# Recognising a strand edge and its neighbouring helix on a thioesterase

The exposed edge of a β-strand poses a double problem: its backbone polar groups must trade water for well-aligned partners, while the side chains around it must find complementary surfaces. This site on 4-hydroxybenzoyl-CoA thioesterase/acyl-CoA thioester hydrolase, from Gammaproteobacteria, combines such an edge with a helix and adjoining loops.

Target sequence: MSEPFSIPIRVYIEDTDAGGIVYYVNYLKYMERARTELVRALGYDKPAMPQQGLLLVVHSAEVQYRRSAILDDQLRASASIGKLGRAAITFEQKIWRGDEIICEGVVKVACVDDASRKPCALPETIYQALKAASQ

Starting minibinder, 73 residues: GEPRVRIRVPVENPDQKREIVDVAREFNAEVSEDGVYITARLEDAEELINRLVSIMFRFGMPDPKLHLEFEYA

In silico complex, binder last:
Amino acid sequence: MSEPFSIPIRVYIEDTDAGGIVYYVNYLKYMERARTELVRALGYDKPAMPQQGLLLVVHSAEVQYRRSAILDDQLRASASIGKLGRAAITFEQKIWRGDEIICEGVVKVACVDDASRKPCALPETIYQALKAASQ
Amino acid sequence: GEPRVRIRVPVENPDQKREIVDVAREFNAEVSEDGVYITARLEDAEELINRLVSIMFRFGMPDPKLHLEFEYA
């Protein structure tokens, strides 16, 4: 079985409270970086910016917090495609420290018109790349 | 409308509920009568999430889980 796409994350002091514990919101930010880099690797230029009038936005997320990460931890944030629709991508994501799961997420991302924020179909080229990556 | 986040937070005991309500009031967020849903401005989501998860761990919840729904204007 192939390993899911992932990126390395070093916990920096800016990510932590006074006791060196990662703020829980930052796991969501690590997951966002992983999604951004995955879709970039699939050929979607500047995924966090409006492109051709379209924008990718988080619709919903279910997040489970298992353990705390601390200052200077070396983590990995993974992303894989769990469900692909014409206007939305559901990502399955985990934050790892070695073999230990720190946090898990199921994140639904919608493709929307940048101006109206109404749902729109994913561009055909990225849709086909996502479909291939999900198989 | 204004960008918002709706957060589903499990509530197990009265002290936990009181702390969740107090945090929600700090952000002028709406809390459902059962205390399970909090609706807040999107700009407050990051700090609110951090506070809520901290409360859940402090009250001994194993592997706390949040459900988030985002509403963009």
């Amino acid at each position: 079985m192939s390993e899911p796409f992932s990126i390395p994350i070093r916990v920096y002091i800016e990510d932590t409270d006074a006791g060196g514990i990662v703020y829980y919101v930052n796991y969501l930010k690590y997951m966002e970086r992983a999604r951004t880099e995955l879709v970039r690797a699939l050929g979607y230029d500047k995924p966090a910016m409006p492109q051709q009038g379209l924008l990718l936005v988080v619709h919903s997320a279910e997040v489970q917090y298992r353990r705390s990460a601390i200052l200077d931890d070396q983590l990995r944030a993974s992303a894989s495609i769990g469900k692909l629709g014409r206007a939305a991508i559901t990502f399955e994501q985990k934050i790892w420290r070695g073999d230990e799961i720190i946090c898990e997420g199921v994140v639904k991302v919608a493709c929307v018109d940048d101006a109206s924020r109404k749902p729109c179909a994913l561009p055909e080229t990225i849709y086909q790349a996502l479909k291939a990556a999900s198989q | 409308g204004e960008p918002r986040v709706r957060i589903r937070v499990p509530v197990e005991n009265p002290d936990q509920k009181r702390e969740i309500v107090d945090v929600a009031r700090e952000f002028n967020a709406e809390v459902s009568e059962d205390g399970v849903y909090i609706t807040a401005r999107l700009e407050d989501a990051e700090e609110l999430i951090n506070r809520l998860v901290s409360i859940m761990f402090r009250f001994g919840m194993p592997d706390p889980k949040l459900h988030l729904e985002f509403e963009y204007a």

The binder's third strand and preceding loop pair with the backbone of target His59, Ala61, Val63 and Tyr65, while its second helix lies against target Tyr23, Tyr24, Val25, Lys29 and Tyr65. All structures and binding changes here are computed predictions, not laboratory measurements. Each candidate is made from, and compared with, the best design so far, called the reference.

## p.Asn50Trp

Predicted affinity is lower with p.Asn50Trp, in the binder's second helix. Asparagine rests on target Tyr23 and hydrogen-bonds to the backbone of Tyr24. Tryptophan contacts both tyrosines but gives up that bond, and its bulk may be awkward here.

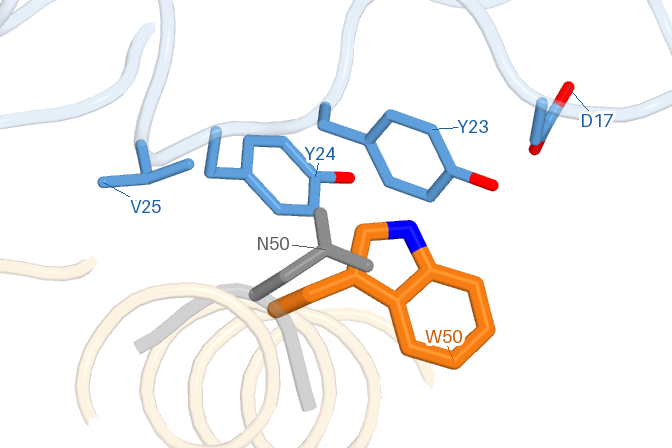
Binder p.Asn50Trp, with the old side chain gray, the new one orange, and target Asp17, Tyr23, Tyr24 and Val25 blue. The close-ups each come from a single predicted structure, whose polar contacts are dashed; the text goes by what most predictions agree on, which may be fewer bonds.

## p.Glu69Thr

The third-strand substitution p.Glu69Thr is predicted to be tolerated. Both side chains only graze target His59 and Ser60, so threonine's general preference for strands comes without any new interaction.

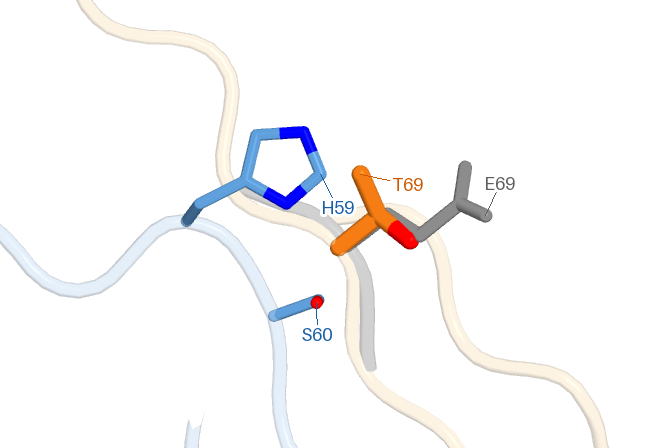
Binder p.Glu69Thr beside target His59 and Ser60.

## p.Ile49Met

With p.Ile49Met, predicted affinity is essentially unchanged. On the binder's second helix, isoleucine scarcely reaches target Val25, Leu28 and Tyr65. The longer methionine settles against Val25 and Leu28, but the cost of ordering a flexible chain may offset this gain.

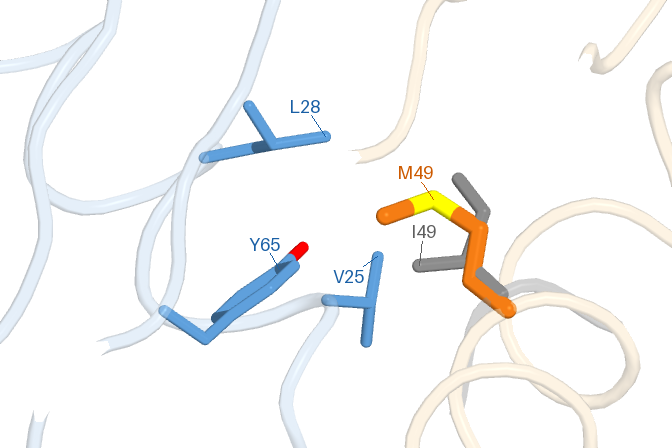
Binder p.Ile49Met with target Val25, Leu28 and Tyr65.

## p.Leu66Trp

The substitution p.Leu66Trp is predicted to be severely damaging. Like leucine, tryptophan pairs its backbone with target Val63 and lies against Tyr65. However, binder Pro64 loses both its backbone bond and its packing with target Tyr65, and binder Tyr72 loses its packing against target Val58. The large indole probably disturbs the fit at both ends of the binder's strand.

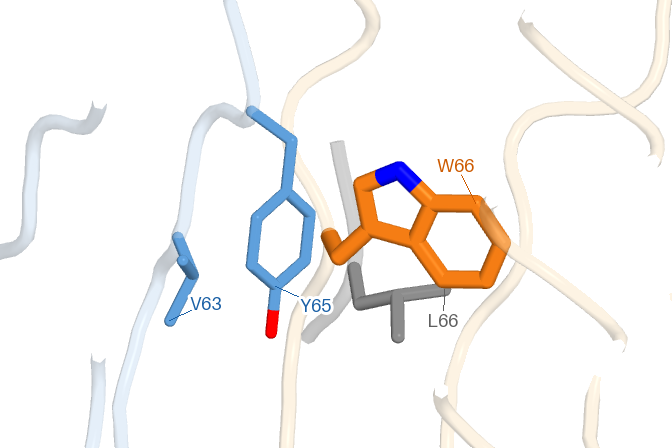
Binder p.Leu66Trp with target Val63 and Tyr65.

## p.Phe70Gln

The candidate carrying p.Phe70Gln has lower predicted affinity. This strand position keeps its backbone bond to target His59, but polar glutamine does not replace the ring's nonpolar contact with Val58. Binder Tyr72 also loses its hold on target Val57 and Val58, suggesting that the ring steadies this end of the interface. A new contact between binder Glu69 and target Ser60 does not make up the difference.

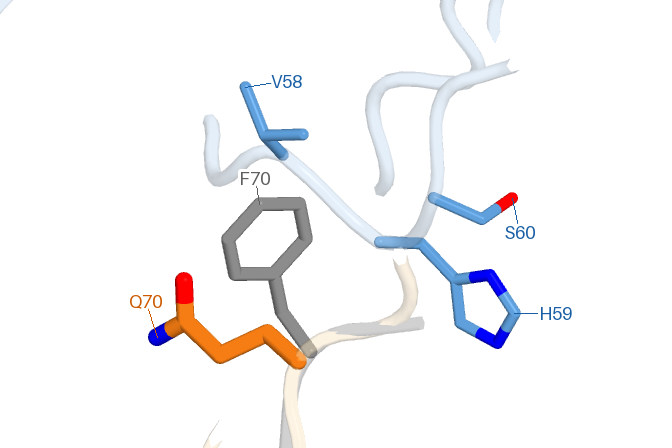
Binder p.Phe70Gln beside target Val58, His59 and Ser60.

## p.Asn50Val

Predicted affinity holds steady with p.Asn50Val. Valine forfeits the hydrogen bond to target Tyr24, stays against Tyr23 and adds contact with Val25. Since tryptophan loses the same bond and fares worse, size or fit seems to matter more here than the bond itself.

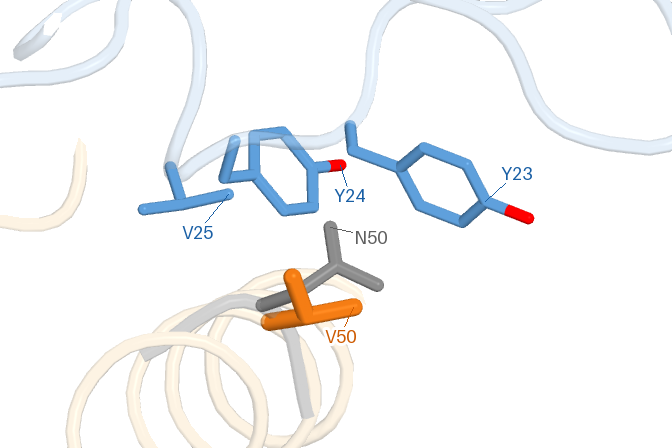
Binder p.Asn50Val with target Tyr23, Tyr24 and Val25.

## p.Glu69Ala

Shortening the side chain through p.Glu69Ala is predicted to be tolerated. Contact with target His59 and Ser60 remains marginal. Together with the threonine result, this suggests that neither glutamate's charge nor its length contributes much.

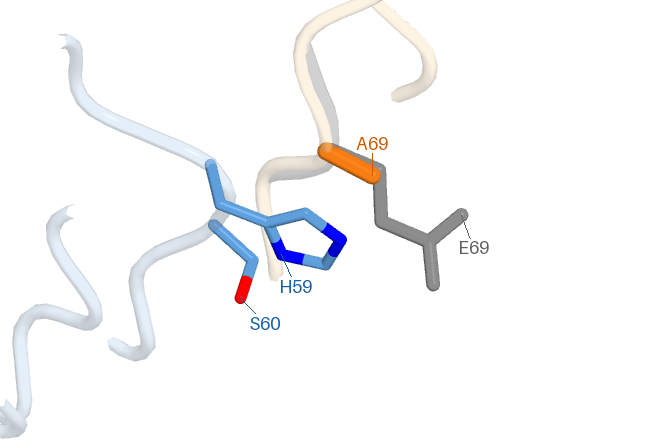
Binder p.Glu69Ala beside target His59 and Ser60.

## p.Tyr72Phe

Near the binder's C terminus, p.Tyr72Phe leaves predicted affinity about level. Tyrosine contacts target Val57 and Val58 and hydrogen-bonds to the Val58 backbone. Phenylalanine, lacking the hydroxyl, retains only the Val57 contact, so the other interactions appear dispensable.

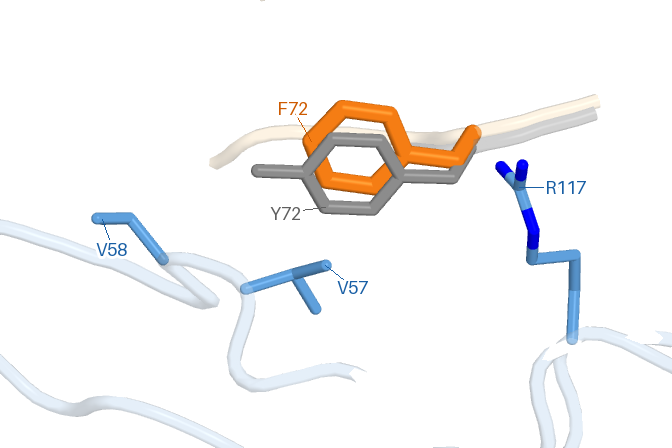
Binder p.Tyr72Phe with target Val57, Val58 and Arg117.

## p.Leu66Lys

Predicted affinity is far lower with p.Leu66Lys. Leucine pairs with target Val63 and rests on Tyr65, whereas the lysine candidate cannot be placed reliably on the target, leaving its contacts unknown. One plausible cause is the cost of stripping water from a charge in a nonpolar setting.

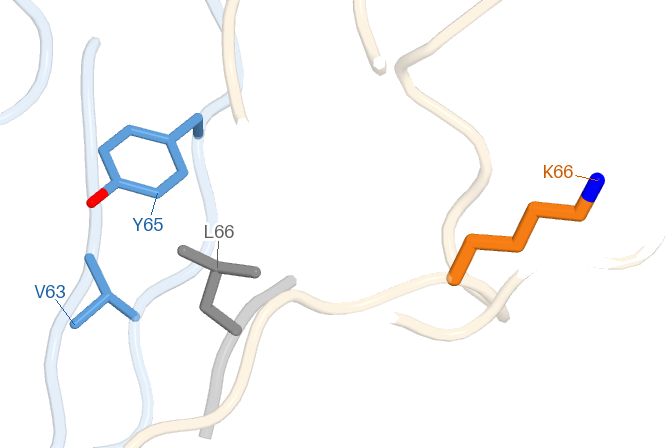
Binder p.Leu66Lys laid onto the reference's pose, with target Val63 and Tyr65.

## p.His67Arg

The strand substitution p.His67Arg makes little difference to predicted affinity. Arginine could in principle pair with target Glu62, but like histidine it merely brushes that residue and Ala61.

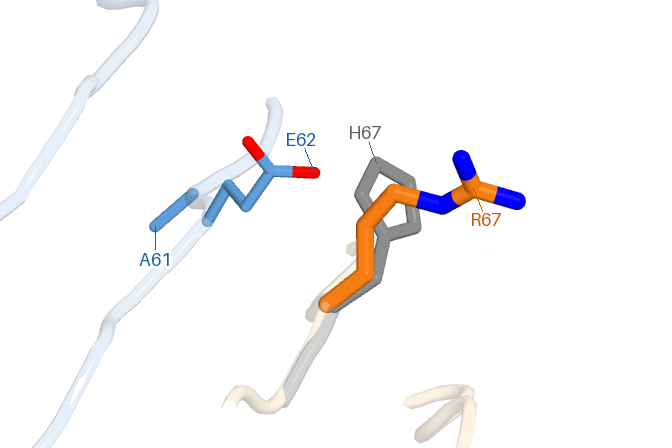
Binder p.His67Arg beside target Ala61 and Glu62.

## p.Ser54Ala

In the binder's second helix, p.Ser54Ala is predicted to be tolerated. Both small residues sit at the fringe of target Tyr24, and the serine hydroxyl has no evident interface role. The starting design remains the reference.

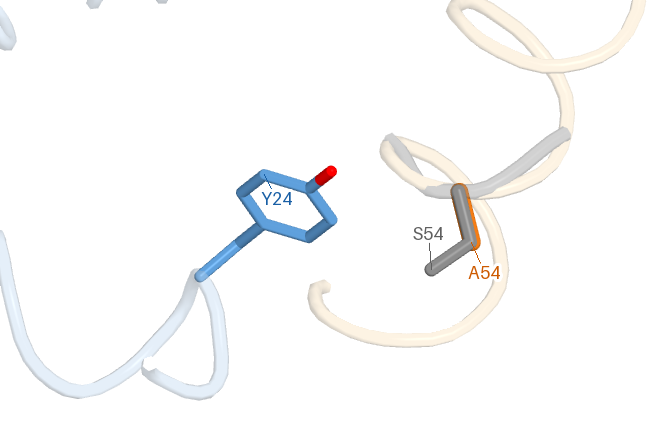
Binder p.Ser54Ala near target Tyr24.

## p.Leu66Ile

Predicted affinity is higher with p.Leu66Ile, and this candidate becomes the reference. Both isomers make the backbone bond to target Val63 and lie against Tyr65, so these contacts do not explain the gain. Isoleucine's β-branching may favor the strand conformation while preserving the moderate size and nonpolar character of leucine.

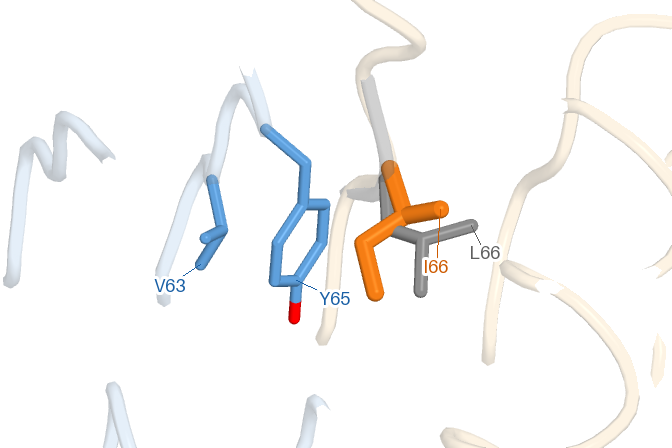
Binder p.Leu66Ile with target Val63 and Tyr65.

## p.Ile49Trp

Added to the new reference, p.Ile49Trp is predicted to be damaging. Where isoleucine makes only glancing contact, tryptophan presses against target Tyr24, Val25, Leu28, Val63 and Tyr65 and hydrogen-bonds to Tyr65. Binder Glu69 also gains contact with target His59 and Ser60. These additions do not account for the loss, though the rigid ring may crowd a space to which methionine can adapt.

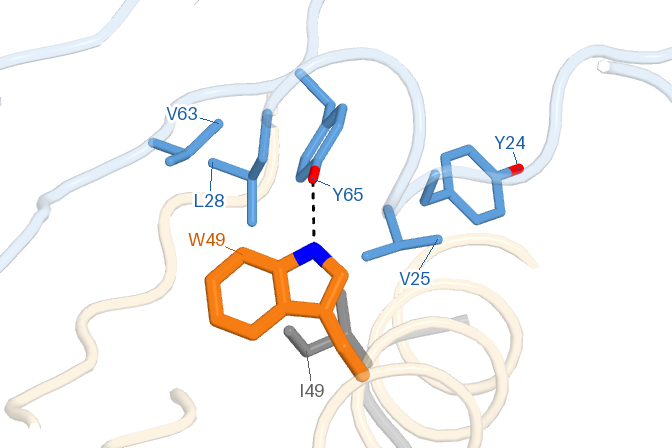
Binder p.Ile49Trp among target Tyr24, Val25, Leu28, Val63 and Tyr65.

## p.His67Lys

The p.His67Lys candidate roughly matches the reference in predicted affinity. Histidine skims target Ser60, Ala61 and Glu62, while lysine lies along Glu62 and forms a salt bridge with it. Competition from water may leave this ion pair with little net value.

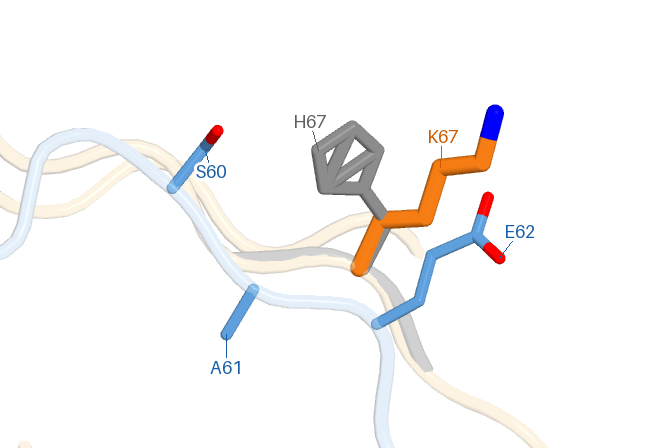
Binder p.His67Lys beside target Ser60, Ala61 and Glu62.

## p.Asp63Pro

In the loop before the binder's third strand, p.Asp63Pro lowers predicted affinity. Aspartate contacts target Gln64 and Arg66, bonding to the first through its own backbone and forming a salt bridge with the second. Proline, with neither a charge nor an amide hydrogen, keeps only the packing against Arg66. The lost interactions or the stiffer backbone could be responsible.

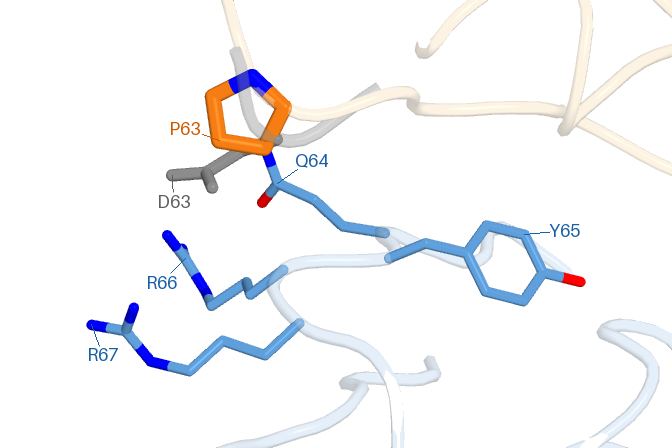
Binder p.Asp63Pro with target Gln64, Tyr65, Arg66 and Arg67.

## p.Pro64Arg

The loop substitution p.Pro64Arg is predicted to be advantageous and joins p.Leu66Ile in the reference. Arginine preserves proline's backbone pairing and packing with target Tyr65, and adds hydrogen bonds to the backbone of Tyr65 and Arg66. Its donors suit backbone carbonyls, which may explain why a cation is accepted beside the target's own arginines.

The surroundings also adjust. Binder Phe57 gains contact with target Arg66 and Arg67, while binder Asn50 loses the hydrogen bond and packing it makes with target Val25 in the preceding reference. Binder Asp63 loses its backbone bond to target Gln64, which is therefore apparently not essential.

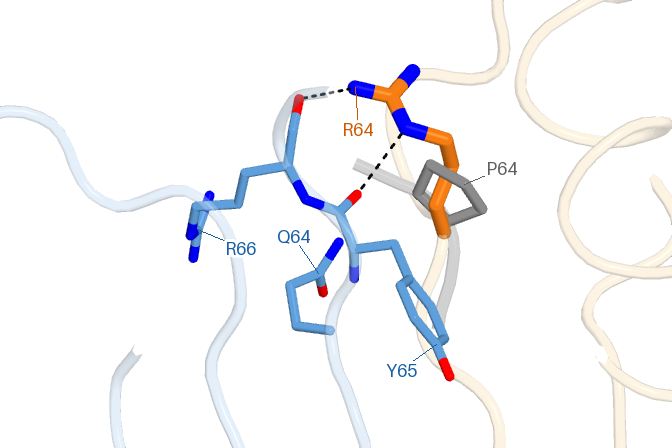
Binder p.Pro64Arg with target Gln64, Tyr65 and Arg66.

## p.Ile66Leu

The reversion p.Ile66Leu leaves predicted affinity much the same. The interactions with target Val63 and Tyr65 persist, and binder His67 gains contact with target Glu62. Isoleucine's earlier advantage is not apparent alongside binder Arg64, so it may depend on context. The reference keeps Ile66.

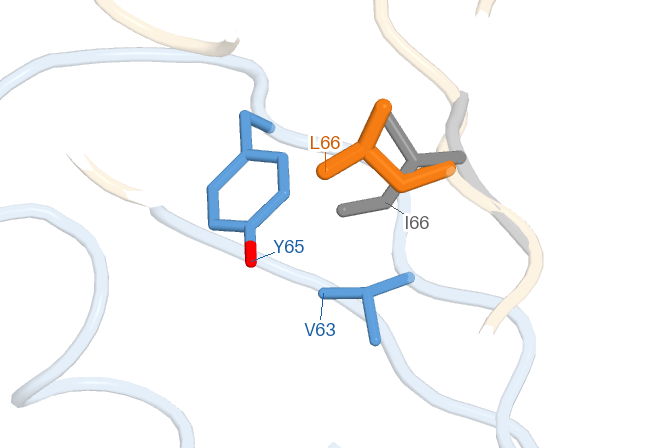
Binder p.Ile66Leu with target Val63 and Tyr65.

## p.Glu46Asp

The helix substitution p.Glu46Asp is predicted to be tolerated. The shorter acid still touches target Val25 and maintains the salt bridge with Lys29. Binder Arg64 comes close to the like charge of target Arg67, without an evident net penalty.

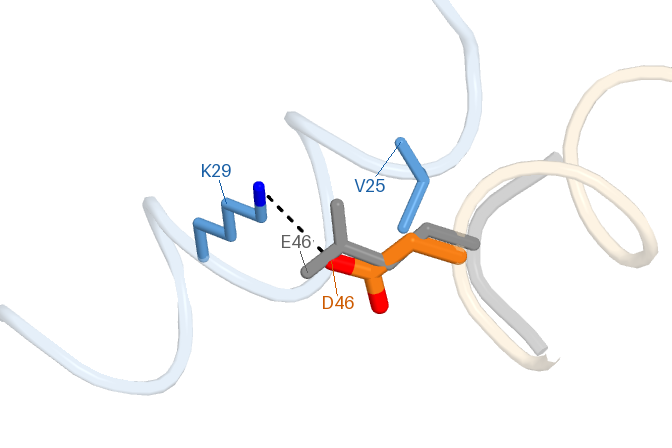
Binder p.Glu46Asp beside target Val25 and Lys29.

## p.Phe57Leu

With p.Phe57Leu, in the second helix, predicted affinity is lower. Phenylalanine spans target Tyr24, Tyr65, Arg66 and Arg67, whereas leucine reaches only Tyr24. Binder Arg64 also loses its hydrogen bonds and packing with target Tyr65, suggesting that the ring supports the adjacent loop. New hydrogen bonds from binder Asn50 and Pro62 to target Val25 and Gln64, respectively, and a salt bridge from binder Lys65 to target Glu62 fail to compensate.

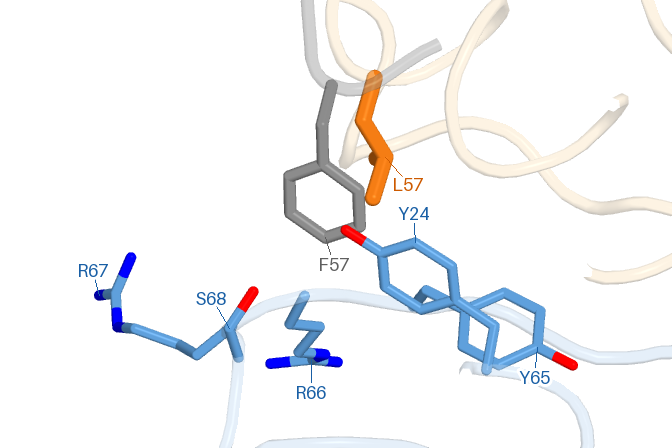
Binder p.Phe57Leu with target Tyr24, Tyr65, Arg66, Arg67 and Ser68.

## The design carrying p.Pro64Arg + p.Leu66Ile

The best design overall carries p.Pro64Arg + p.Leu66Ile. Its predicted affinity is higher than that of the start, and its interface is modelled with confidence.

Final sequence: GEPRVRIRVPVENPDQKREIVDVAREFNAEVSEDGVYITARLEDAEELINRLVSIMFRFGMPDRKIHLEFEYA

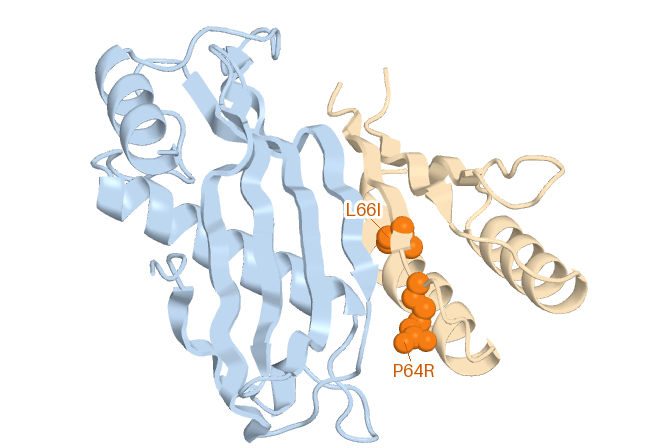
The whole final complex, with the target pale blue, the binder pale orange and the side chains of p.Pro64Arg + p.Leu66Ile as orange spheres.

## What the target asks of a binder

The predictions favor a ladder of backbone bonds from binder positions 64, 66, 68 and 70 to target Tyr65, Val63, Ala61 and His59, supported by well-fitted nonpolar side chains. Position 66 suits isoleucine or leucine, while tryptophan and lysine are strongly disfavored. Phenylalanine is preferred to glutamine at 70, against target Val58, and to leucine at 57, across target Tyr24 and Tyr65. In the binder's loop, aspartate at 63 near target Arg66 and arginine at 64, bonding to the target backbone, are each favored over proline.

Binder Val53, Lys65 and Leu68 make contacts but remain untested. Either acid serves at 46 and either tyrosine or phenylalanine at 72, while 54, 67 and 69 accept the substitutions tried. The predictions allow methionine at 49 and valine at 50 but argue against tryptophan at either position, even though it touches more of the target.